A lone tryptophan, with histidines and a tyrosine nearby, marks the binding site on S-adenosylmethionine decarboxylase proenzyme. The site is mostly β-sheet, and an 89-residue helical minibinder lies across it.

Target sequence: MTNALGRHVLLEFYGCPPETLTSTDYVEDVLVGAARVSNAHIVNHLFHQFLPYGVSGVVVIEESHYTIHTWPEHGYAAIDLFTCSDDVDVEVAIQYLKDHFKPSKIEKVEVDRGVNFKLEAV

Starting binder: GRPLTRRELVELSNRALDRFEDMDDAEKEVERRALARYLEERGIPFSEEFVRELAERFGPEIAISFLLRLAAAARIILGEPALSFRRSQ

Every structure and verdict here comes from computation, not from measured affinity. Mutations always refer to the binder, and each design is built on and compared with the current lead, initially the starting binder.

## Design 1: position 62

Binder Ile62, in helix 4, rests against target His65. If p.Ile62Phe were made, would predicted binding suffer?

Prediction: No, it would hold steady. The ring adds target Val58, but binder Leu54 loses that residue and other contacts lapse, perhaps cancelling the gain. The mutation is not kept.

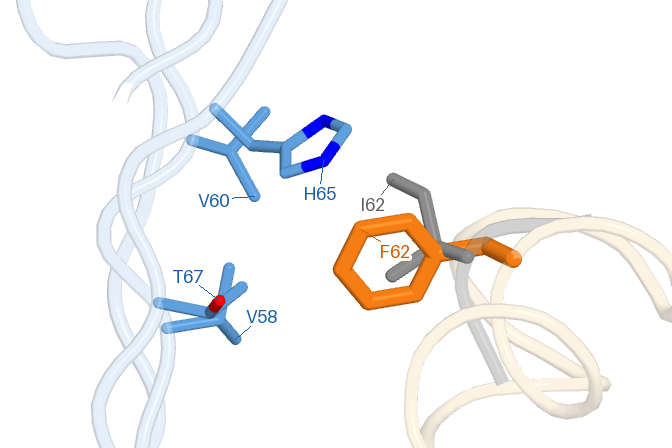
Mutation p.Ile62Phe, with the old side chain gray, the new one orange, and target Val58, Val60, His65 and Thr67 blue. Here and below, any dashes link polar atoms that lie close in one sampled model; the description keeps to bonds found in a majority of the models.

## Design 2: positions 15 and 69

Binder Arg15 has no steady partner, while Arg69, in helix 4, forms salt bridges with target Glu12 and Asp80. Should I expect p.Arg15Tyr/p.Arg69Asp to leave binding intact, or change it?

Prediction: Leave it about intact in the model. Tyr15 grazes target Phe117, and Asp69 sits near the like-charged target Asp80. The binder shifts, but the contacts do not explain this tolerance. Neither mutation is kept.

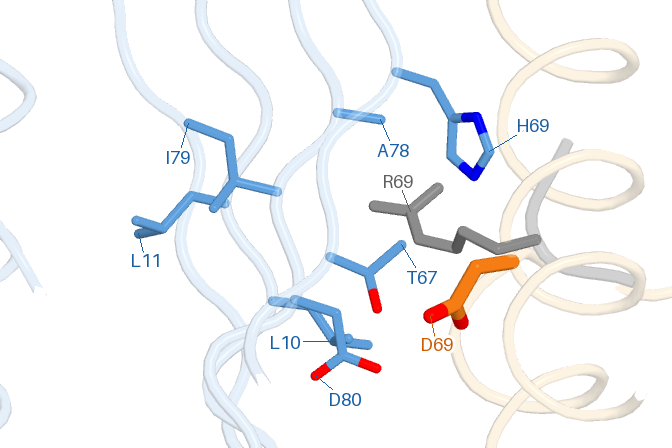
Mutation p.Arg69Asp near target Leu10, His69 and Asp80.

## Design 3: positions 50, 66 and 73

Binder Phe50 covers target Leu46, Phe47 and His48; binder Phe66 meets target Ser56, Val58 and His69; binder Ala73 faces target Trp71 and Tyr76. Is p.Phe50Trp/p.Phe66Ala/p.Ala73Asp predicted to strengthen or weaken binding?

Prediction: Weaken it greatly. No reliable pose emerges. Burying a carboxylate against aromatic rings may be costly, although the three effects cannot be separated.

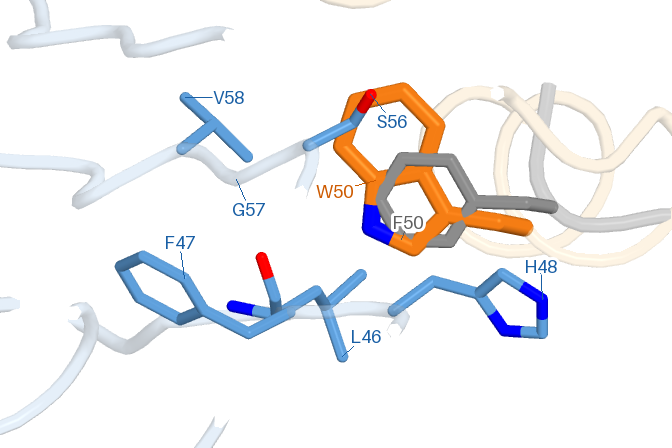
Mutation p.Phe50Trp beside target Leu46, Phe47 and His48.

## Design 4: positions 4, 57 and 70

Binder Leu4 lacks steady contacts, Arg57 hydrogen-bonds to target Asn44, and binder Leu70 lies against target His69 and Trp71. Is the effect of p.Leu4Ile/p.Arg57Tyr/p.Leu70Ser on computed affinity enhancing, neutral, or detrimental?

Prediction: Detrimental. The binder's placement becomes uncertain. Serine may be too small and polar to cover the target's rings, but the other mutations could contribute.

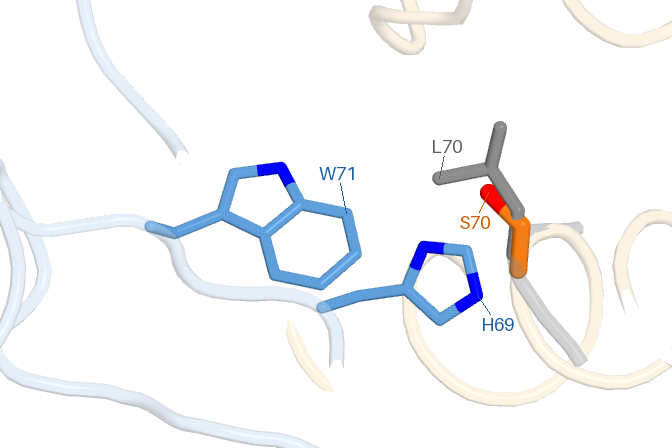
Mutation p.Leu70Ser beside target His69 and Trp71.

## Design 5: position 6

Binder Arg6, in helix 1, forms a salt bridge with target Glu12 and a hydrogen bond with the backbone of target Leu10. If p.Arg6Leu were made, would predicted binding suffer?

Prediction: No, it would actually improve. Leucine gives up both polar links but retains packing with target Leu10, Glu12 and Val109, and binder Val10 now also reaches target Val109. This largely nonpolar patch may not repay the cost of stripping water from arginine. This design becomes the current lead.

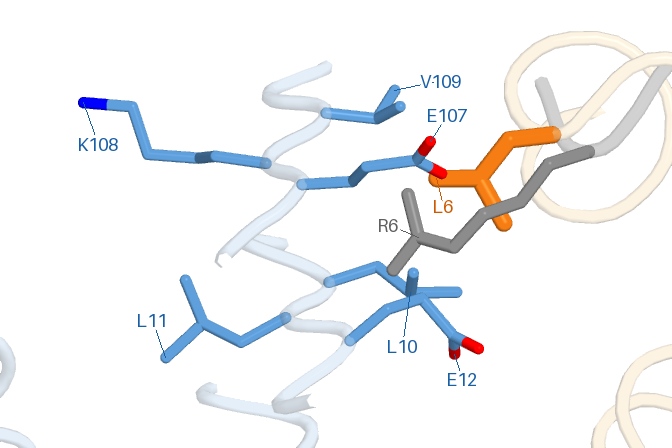
Mutation p.Arg6Leu among target Leu10, Glu12 and Val109.

## Design 6: position 6 again

Binder Leu6 contacts target Leu10, Glu12 and Val109. Should I expect p.Leu6Ala to leave binding intact, or change it?

Prediction: Leave modelled binding about intact. Alanine only brushes the patch, suggesting that the earlier gain owes more to removing arginine than to leucine's bulk. Leu6 stays.

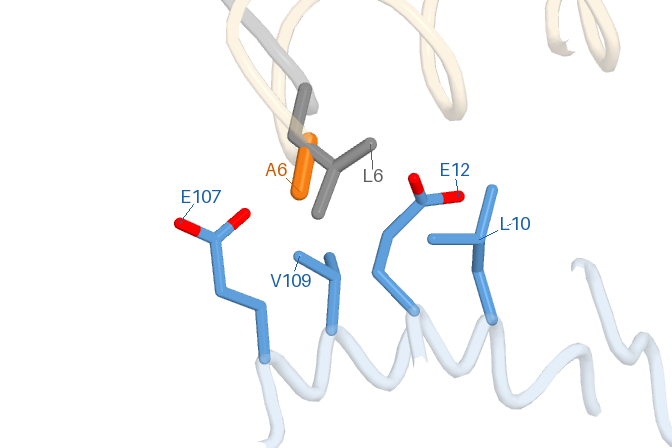
Mutation p.Leu6Ala near target Leu10, Glu107 and Val109.

## Design 7: position 46

Binder Phe46, in a loop, just grazes target Phe50. Is p.Phe46Lys predicted to strengthen or weaken binding?

Prediction: Weaken it. Lysine finds no steady partner, and distant contacts disappear, including the hydrogen bond from binder Asn14 to target His8. The effect seems indirect, with phenylalanine perhaps supporting the binder's own fold.

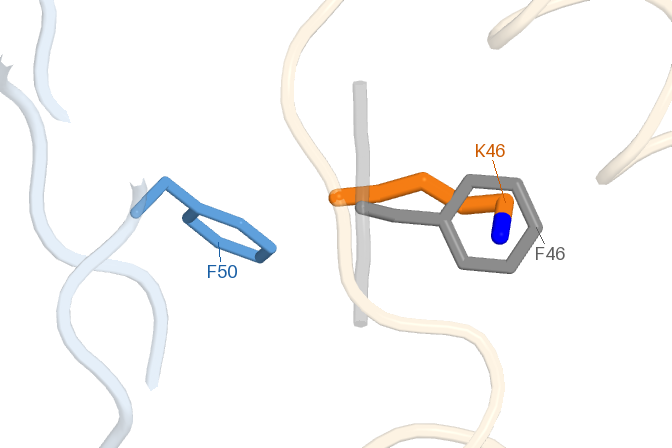
Mutation p.Phe46Lys near target Phe50.

## Design 8: positions 46 and 58

Binder Phe46 skims the target, whereas Phe58, in helix 3, sits on target Asn44, Leu46 and Val60. Is the effect of p.Phe46Arg/p.Phe58Arg on computed affinity enhancing, neutral, or detrimental?

Prediction: Strongly detrimental. The complex cannot be modelled with confidence. A charge probably suits the target's leucine and valine poorly, though losing binder Phe46 may also hurt.

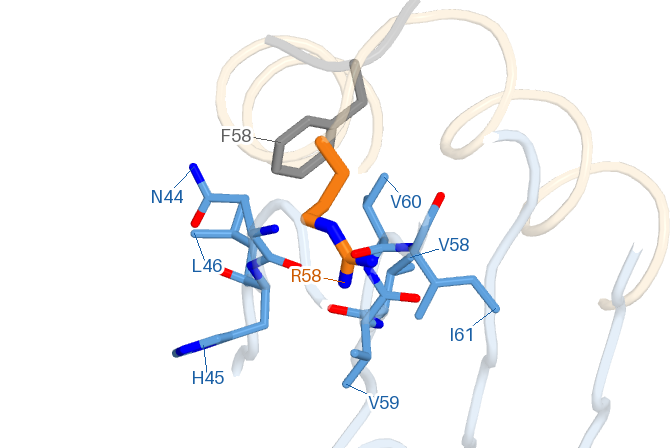
Mutation p.Phe58Arg, laid onto the earlier design's pose, near target Asn44, Leu46 and Val60.

## Design 9: positions 54, 66 and 77

Binder Leu54 touches target Leu46 and Val58; binder Phe66 meets target Ser56, Val58 and His69; binder Ile77 contacts target Trp71, His74 and Tyr76. If p.Leu54Val/p.Phe66Val/p.Ile77Tyr were made, would predicted binding suffer?

Prediction: No, it would improve. Tyr77 nestles against target Tyr14, His74 and Tyr76 and hydrogen-bonds to that histidine's backbone. Both valines lose packing, though Val66 keeps a backbone hydrogen bond to target His69, and binder Phe50 now reaches target Ser56 and Gly57. The added aromatic contacts plausibly help, but no mutation is tested alone. All three enter the current lead.

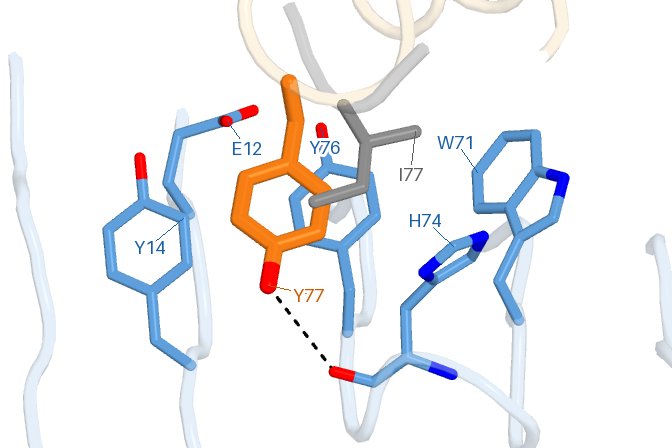
Mutation p.Ile77Tyr among target Tyr14, Trp71, His74 and Tyr76.

## Design 10: positions 62 and 70

In helix 4, binder Ile62 touches target Val58 and His65, and binder Leu70 touches target His69 and Trp71. Should I expect p.Ile62Val/p.Leu70Phe to leave binding intact, or change it?

Prediction: Change it, with modelled binding much worse. Val62 loses target Val58. Binder Phe70 adds target Phe50, but binder Leu78 loses target Trp71. The larger ring may disturb packing around the tryptophan, while valine may leave a gap.

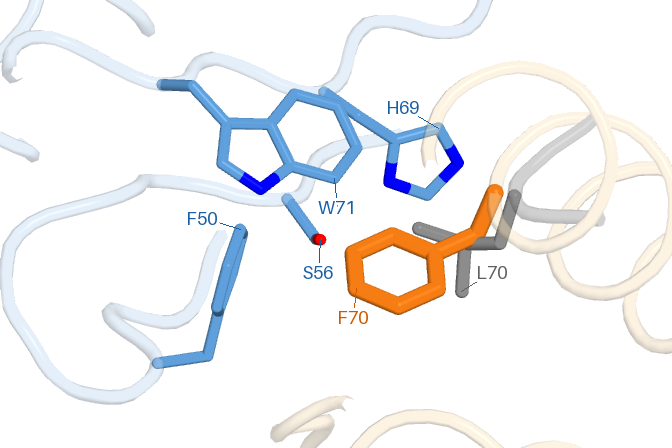
Mutation p.Leu70Phe beside target Phe50, His69 and Trp71.

## Design 11: positions 17 and 77

Binder Leu17, in helix 1, leans on target Phe82 and Arg113, and binder Tyr77 on target Tyr14, His74 and Tyr76. Is p.Leu17Val/p.Tyr77Leu predicted to strengthen or weaken binding?

Prediction: Weaken it sharply. Val17 scarcely reaches target Arg113, which loses its salt bridge to binder Asp18. Leu77 touches target Trp71 but gives up target Tyr14 and the backbone hydrogen bond. Loosening two separate patches together probably accounts for the drop.

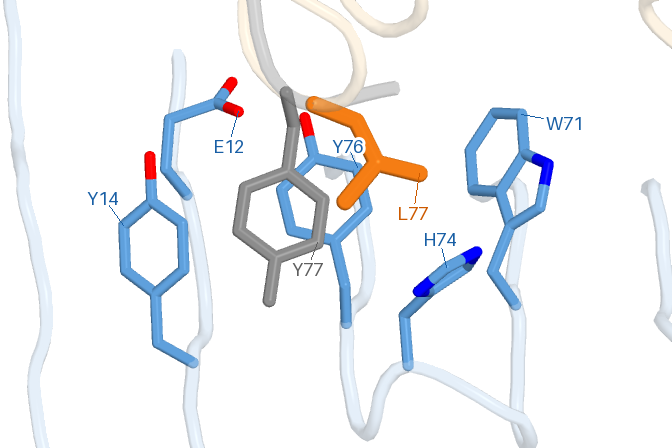
Mutation p.Tyr77Leu among target Tyr14, Trp71, His74 and Tyr76.

## Design 12: positions 21 and 78

Binder Glu21 forms a salt bridge with target Arg113, and binder Leu78, in helix 4, contacts target Trp71 and His74. Is the effect of p.Glu21Asn/p.Leu78Phe on computed affinity enhancing, neutral, or detrimental?

Prediction: Enhancing. Phe78 keeps leucine's partners and adds target Tyr76, while binder Asn21 only grazes target Arg113. Fuller coverage of the aromatic cluster may outweigh the lost salt bridge, though neither effect is isolated. Both mutations join the current lead.

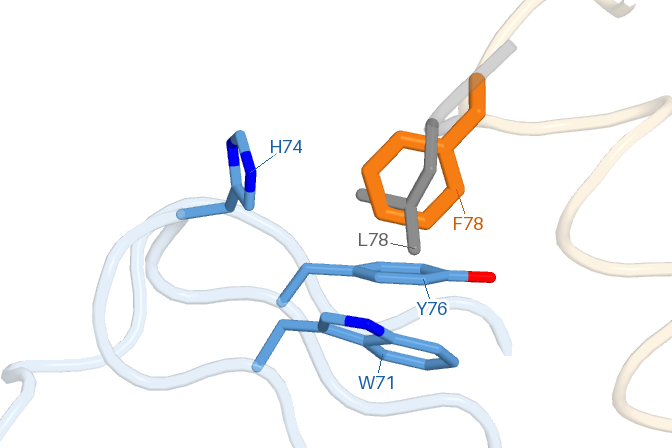
Mutation p.Leu78Phe beside target Trp71, His74 and Tyr76.

## Design 13: positions 49, 50 and 69

Binder Glu49 touches target His48; binder Phe50 spans target Leu46, His48, Ser56 and Gly57; binder Arg69 pairs with target Glu12 and Asp80. If p.Glu49Tyr/p.Phe50Thr/p.Arg69Leu were made, would predicted binding suffer?

Prediction: Yes, severely. There is no dependable pose to inspect. Threonine probably cannot fill the ring's space, and leucine cannot pair with acids, though Design 2 cautions against blaming arginine's loss alone.

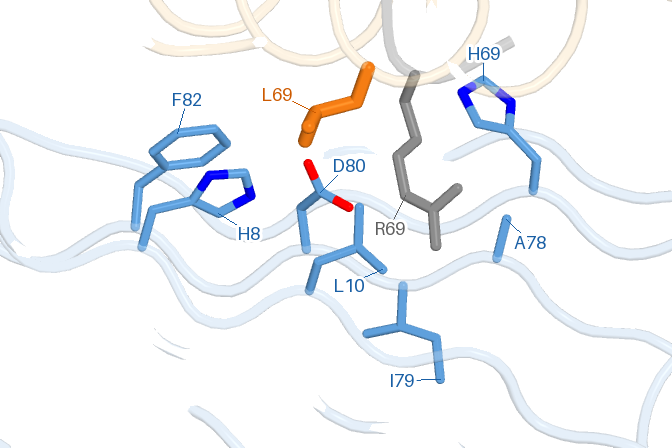
Mutation p.Arg69Leu, laid onto the earlier design's pose, near target Leu10, His69 and Asp80.

## Design 14: position 78

Binder Phe78 lies against target Trp71, His74 and Tyr76. Should I expect p.Phe78Gly to leave binding intact, or change it?

Prediction: Change it, with a large loss in expected binding. The binder no longer docks convincingly. Glycine removes the ring and may also destabilize helix 4.

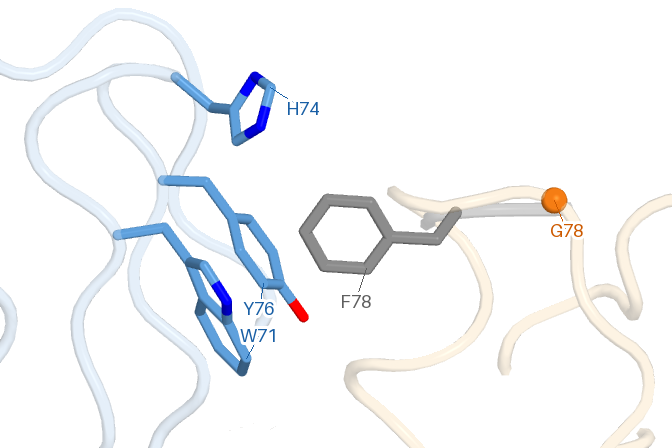
Mutation p.Phe78Gly beside target Trp71, His74 and Tyr76.

## Design 15: positions 69 and 78

Binder Arg69 links target Glu12, Asp80 and the Leu11 backbone, while binder Phe78 covers the cluster around target Trp71. Is p.Arg69Lys/p.Phe78Ile predicted to strengthen or weaken binding?

Prediction: Weaken it greatly. Of those polar links, lysine keeps only the one to target Asp80, and binder Ile78 makes no steady contact. Design 14 makes the lost ring a plausible cause, though lysine may contribute.

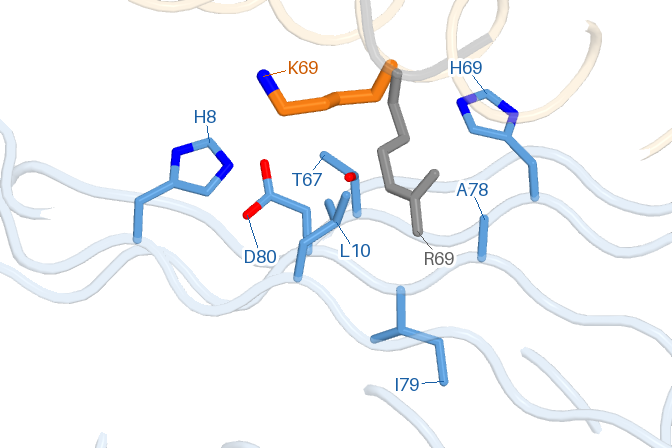
Mutation p.Arg69Lys near target His8, Leu10 and Asp80.

## Design 16: position 58

Binder Phe58 covers target Asn44, Leu46, Val58 and Val60. Is the effect of p.Phe58Val on computed affinity enhancing, neutral, or detrimental?

Prediction: Strongly detrimental. No trustworthy pose remains. Valine is nonpolar but probably too short to span this patch, and it favors helices less.

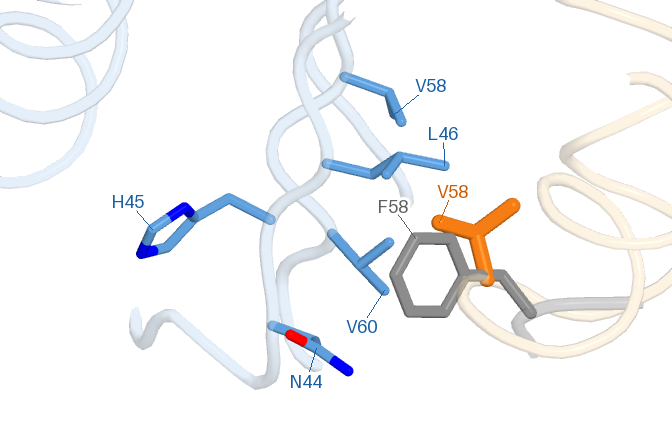
Mutation p.Phe58Val near target Asn44, Leu46, Val58 and Val60.

## What the predictions favor

Design 12 is the best overall, with predicted binding far better than at the start and a confidently modelled interface. It carries p.Arg6Leu/p.Glu21Asn/p.Leu54Val/p.Phe66Val/p.Ile77Tyr/p.Leu78Phe.

Final binder: GRPLTLRELVELSNRALDRFNDMDDAEKEVERRALARYLEERGIPFSEEFVREVAERFGPEIAISVLLRLAAAARIYFGEPALSFRRSQ

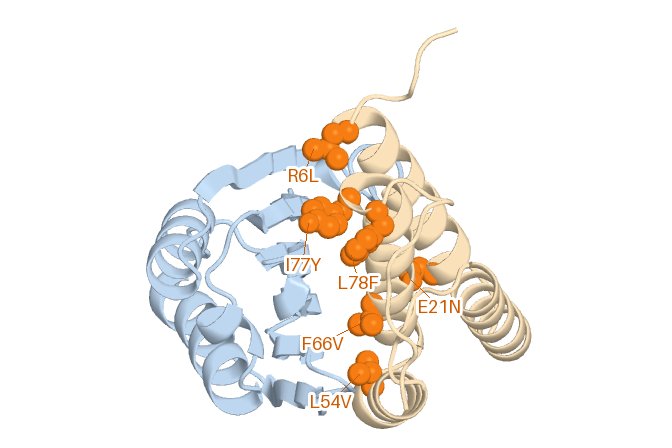
The whole final complex, with the target pale blue, the binder pale orange and side chains that differ from the start as orange spheres.

The predictions favor aromatic binder residues on two patches: Tyr77 and Phe78 at the cluster of target Tyr14, Trp71, His74 and Tyr76, and binder Phe50 and Phe58 around target Leu46. Single mutations support binder Phe58 and Phe78 most directly. They also favor leucine or alanine at binder position 6 and keeping Phe46 in the loop.

Combined mutations suggest, less firmly, retaining the binder's aliphatic Leu17, Ile62 and Leu70 and its small Ala73, while valine suffices at positions 54 and 66. Binder Arg69 complements target Glu12 and Asp80, although one shifted design manages without it. The changes to avoid are shrinking the rings at binder positions 58 and 78, placing charges against nonpolar patches, and assuming that a bigger side chain always fits better.